# Tuning a minibinder for phosphoribosyl-AMP cyclohydrolase

The starting design is a 67-residue minibinder that lays its first helix and the following loop across the strands and loops of its target, phosphoribosyl-AMP cyclohydrolase.

Target: MSFPELKFDEKGLIPAVIQEIDTKEVLMVAYMDNEALKRTIESGFTHFWSRSRRTYWKKGETSGNVQEVKEIYYDCDADTLLIMVKQHGKGACHTGNRTCFFRKIEIMRVS

Starting binder: SPMTEDTRRAIAVAKAMRRYEEEKGIELPDEMPTNFRGMTLEQILEEFRKQFGDHADDFFEYFMEES

Along the helix, binder A10, A14 and M17 cover a largely nonpolar surface, while K15 pairs with target D75, D77 and D79. In the loop, binder D30 hydrogen-bonds to target S50, R51 and S52. All structures and effects on binding here are computed, not measured.

## 1. P2I/R37K/M39D

With P2I/R37K/M39D, the complex is predicted to form more readily. Near the binder's N terminus, I2 keeps proline's contacts with target Q19, L82 and M84 and also reaches Y73. Binder K37 gives up a hydrogen bond to target T23, and position 39 stays off the interface. The added packing may help, though no swap is tested alone. This variant becomes the best design so far.

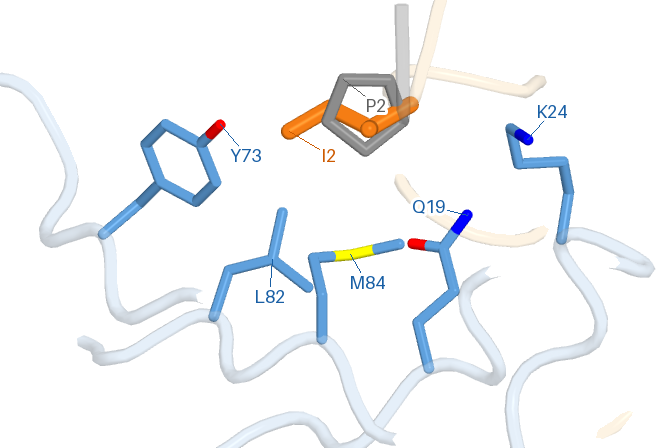
P2I, with the old side chain gray, the new one orange, and target Q19, Y73, L82 and M84 blue. These views use one predicted model apiece and draw its polar contacts as dashes; only those that persist from model to model count as bonds in the text.

## 2. L28D/M32L

L28D/M32L is a heavy loser for predicted binding. In the binder loop, D28 trades a backbone hydrogen bond to target R51 for a salt bridge, and both new residues touch target Y31. Binder M17 and E21 lose contacts with that tyrosine, suggesting that the loop now competes with the helix. Both swaps are dropped.

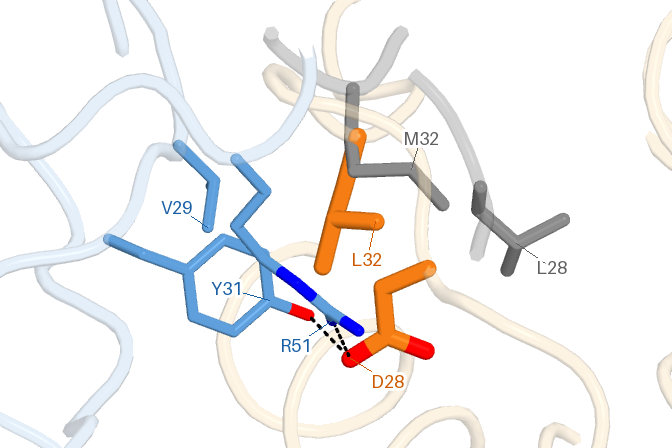
L28D/M32L beside target V29, Y31 and R51.

## 3. T34Q

T34Q seems to diminish modelled affinity sharply and is discarded. Both side chains at this loop position rest against target V26, M28 and V29, so the contacts do not explain the loss. A flexible polar amide may suit this nonpolar patch poorly.

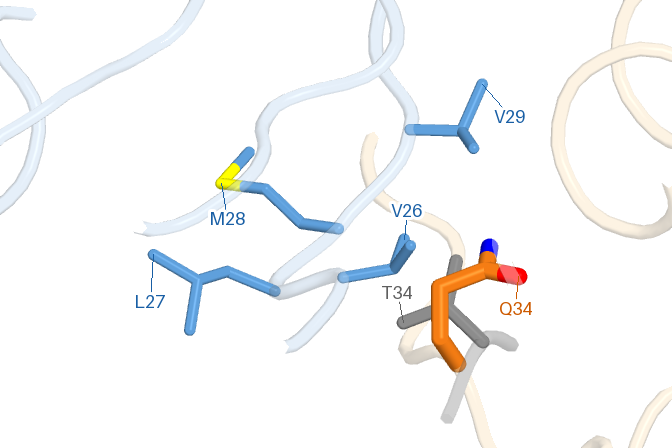
T34Q with target V26, L27, M28 and V29.

## 4. E27W/N35K/F36Q

E27W/N35K/F36Q greatly weakens predicted binding and is set aside. Beforehand, binder E27 pairs with target K11 and binder N35 hydrogen-bonds to target E25, while their loop neighbor F36 has no lasting contact. The variant cannot be placed reliably on the target, leaving the cause unresolved.

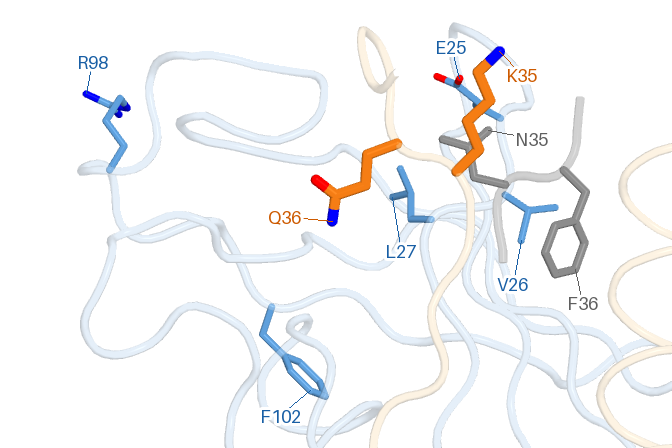
N35K/F36Q near target E25, V26 and L27.

## 5. D30W

Under D30W, computed affinity goes down steeply. The loop's aspartate hydrogen-bonds to target S50, R51 and S52 and lies against W57, whereas tryptophan only leans on target V29. A bulky ring probably cannot replace a compact hydrogen-bond acceptor here. The binder keeps D30.

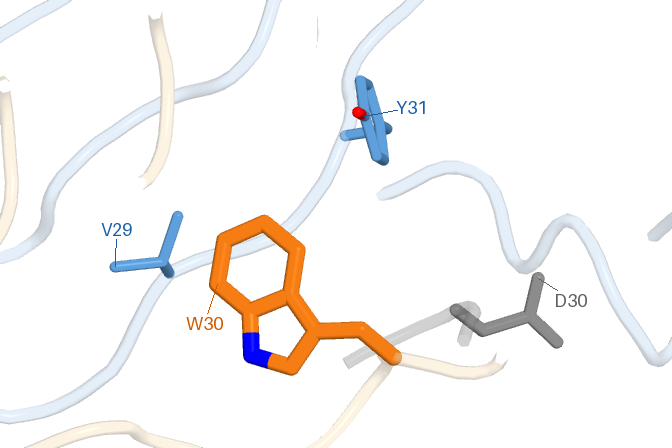
D30W with target V29 and Y31, the old binder laid onto the new pose.

## 6. M17E

The predicted effect of M17E on binding is unfavorable. This helix position exchanges packing against target Y31 for a salt bridge to R51, while binder E21, P29 and D30 each lose a hydrogen bond. The new charge pair apparently cannot repay those losses, and methionine stays.

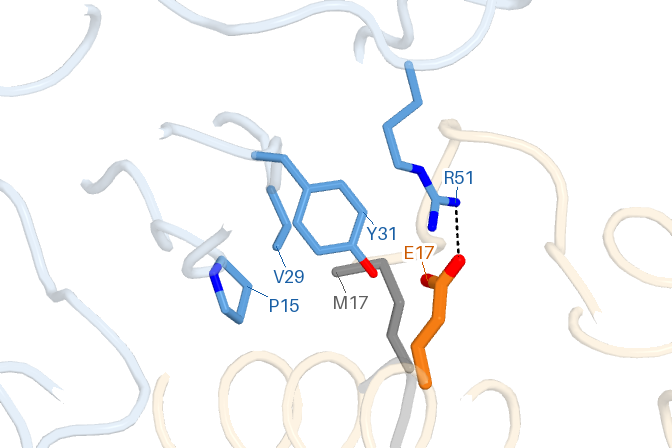
M17E among target P15, V29, Y31 and R51.

## 7. T7Q/D39F

If the binder takes on T7Q/D39F, its complex is expected to form less readily. On the helix, Q7 still hydrogen-bonds to target Q19 but leaves L82, and binder I2 loses its hold on target Q19, Y73 and L82. Binder position 39 remains out of contact. The longer glutamine may dislodge the N terminus, though the swaps are not separated. Neither is kept.

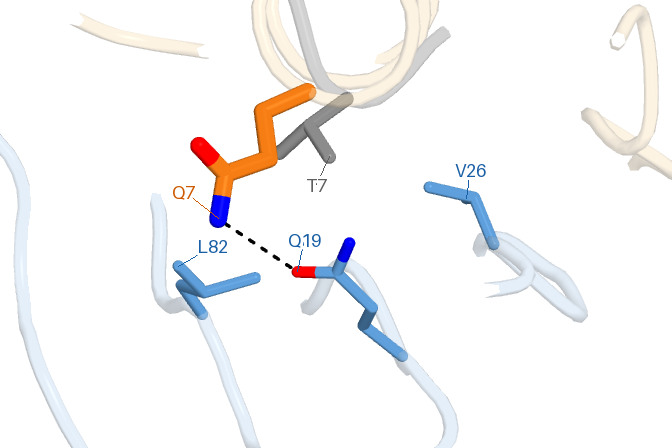
T7Q beside target Q19, V26 and L82.

## 8. E21L

I'd call E21L a loser by a wide margin for predicted binding. From the helix, glutamate hydrogen-bonds to target Y31 and pairs with R51. Leucine can do neither and merely grazes them, which probably explains the drop. The binder retains E21.

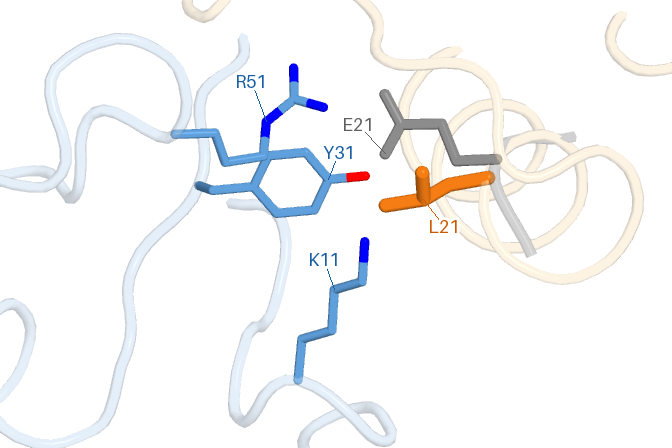
E21L with target K11, Y31 and R51.

## 9. E31K/N35S

E31K/N35S seems to diminish computed affinity and is not kept. Binder E31 touches target M28 and pairs with K59, and binder N35 hydrogen-bonds to target E25. Neither replacement in the loop holds a contact. Repulsion between lysines or the missing hydrogen bond could be responsible.

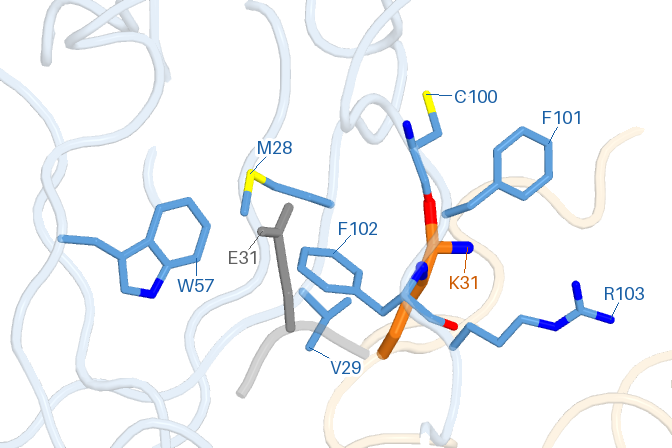
E31K near target M28, V29 and W57.

## 10. E31D/E47R

E31D/E47R leaves predicted binding about unchanged. The shorter binder D31 loses target M28 and K59, and position 47, on the second helix, has no stable target contact either way. The salt bridge thus looks dispensable, so its loss alone is unlikely to explain variant 9. Neither swap is carried forward.

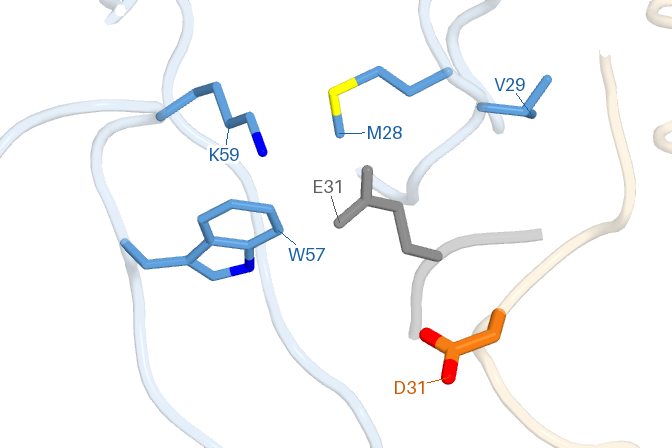
E31D with target M28, W57 and K59.

## 11. P29V/F52L

Under P29V/F52L, modelled affinity goes up. In the binder loop, V29 preserves proline's backbone hydrogen bond to target R51, while position 52 on the second helix stays off the interface. Elsewhere, binder R18 gains a salt bridge to target D79, and binder T34 a hydrogen bond to target M28. The benefit may be indirect and cannot be assigned to either swap. This is now the best design so far.

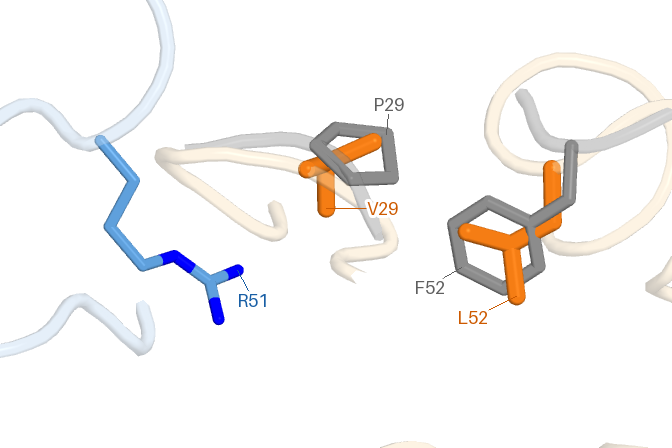
P29V/F52L shown with target R51.

## 12. T34W

T34W strengthens predicted binding and joins the best design so far. Threonine touches target M28 and V29. Tryptophan leaves M28 but spreads over target V26, L27 and V29, and its backbone hydrogen-bonds to that of L27. Given the loss with glutamine, nonpolar surface probably matters more here than length.

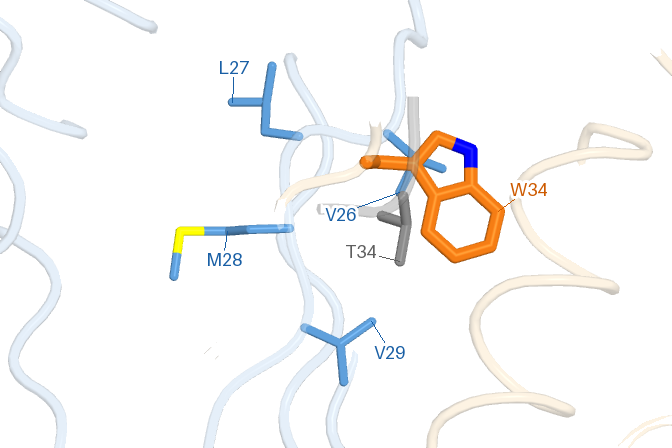
T34W against target V26, L27, M28 and V29.

## 13. E22L

With E22L, the complex is expected to form about as readily. The swap removes a negative charge on the helix near target E10 and sets leucine against target D9 and E10. Any relief from repulsion may be offset by placing a greasy group beside acids. It is not adopted.

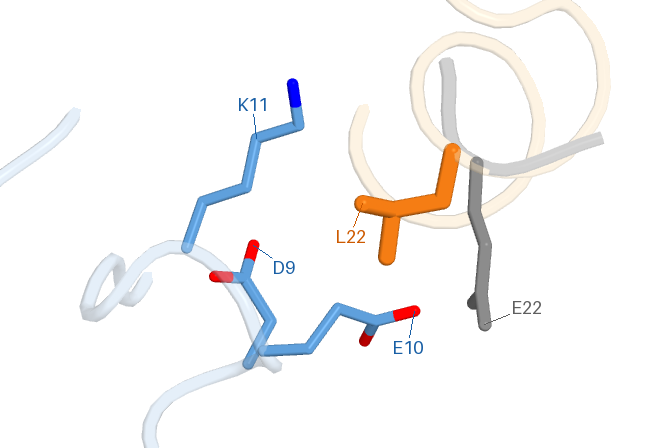
E22L beside target D9, E10 and K11.

## 14. R18I

R18I is roughly neutral for predicted binding. Arginine reaches from the helix to the backbone of target K7 and D79 and forms a salt bridge with the latter. Isoleucine loses these bonds, still touches target D9 and adds P15 and Y31, so packing plausibly compensates. The binder keeps R18.

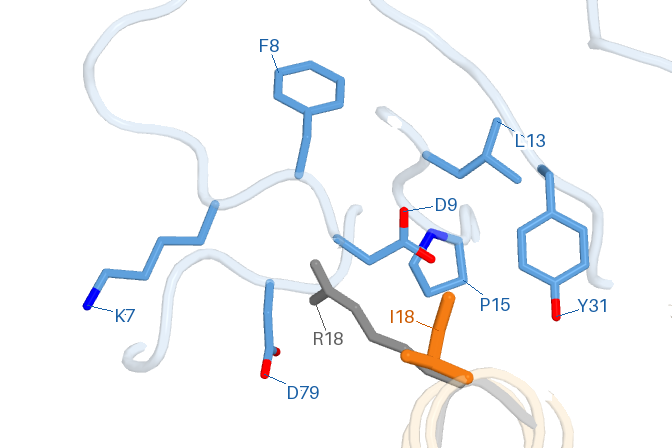
R18I among target K7, D9, P15, Y31 and D79.

## 15. D30Y

D30Y seems to diminish modelled affinity severely and is rejected. Aspartate's hydrogen bonds and salt bridge give way to simple contact with target R51. The binder shifts, and its M17 leaves target V29 and Y31. As with tryptophan, an aromatic ring appears ill suited to this polar site.

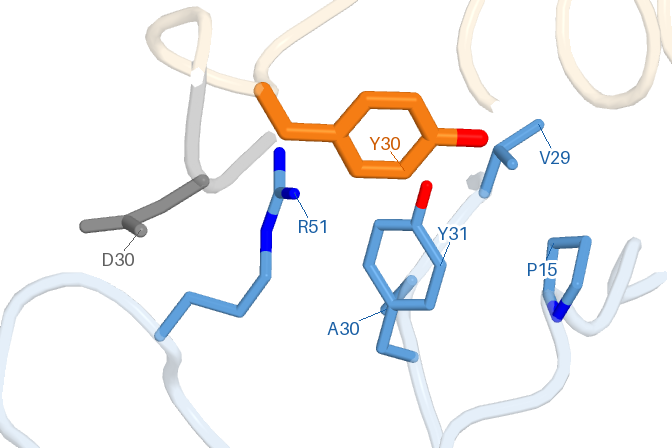
D30Y with target V29, Y31 and R51, the old binder laid onto the new pose.

## 16. D6L/A10T/E22L

D6L/A10T/E22L greatly weakens predicted binding and is dropped. On the helix, L6 settles onto target V26, which aspartate only brushes, and T10 keeps alanine's partners, target V17 and V26. Binder L22 again meets target D9 and E10, but binder A14 and M17 lose their packing. Since E22L alone is neutral, suspicion falls on the other swaps, whose bulk may lift the helix.

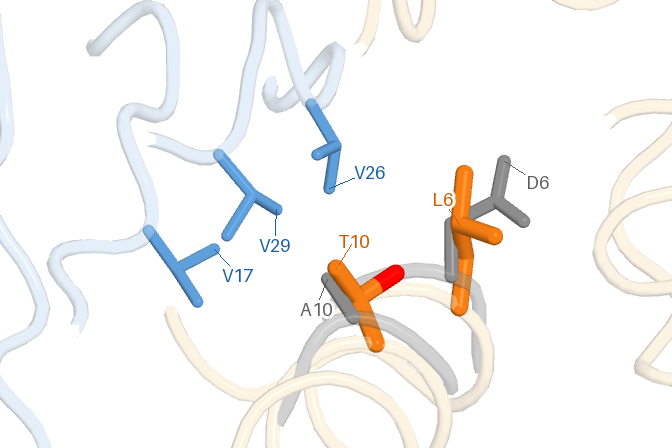
D6L/A10T near target V17, V26 and V29.

## The best design and what the target wants

Variant 12, carrying P2I/P29V/T34W/R37K/M39D/F52L, is the best overall. It is predicted to bind far better than the start, with a confidently modelled interface.

Final binder: SIMTEDTRRAIAVAKAMRRYEEEKGIELVDEMPWNFKGDTLEQILEEFRKQLGDHADDFFEYFMEES

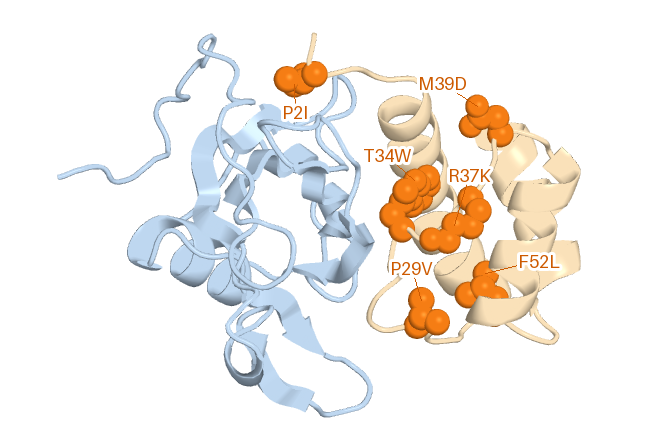
The final complex, with the target pale blue, the binder pale orange and side chains that differ from the start as orange spheres.

The predictions favor nonpolar groups over the target's strands: tryptophan at binder position 34, methionine at 17 and, less certainly, isoleucine at 2. Small residues at binder positions 7, 10 and 14 appear to let the helix sit close.

They also favor two acidic anchors, binder E21 for target Y31 and R51, and binder D30 for the target loop from S50 to S52. Binder K15 keeps its aspartate partners, though it is never varied, while binder positions 18, 22 and 31 tolerate some change.

The changes to avoid, by these predictions, are aromatic rings at binder position 30, leucine at 21, glutamate at 17 and glutamine at 34, along with new contacts that cost the helix its hold on target Y31.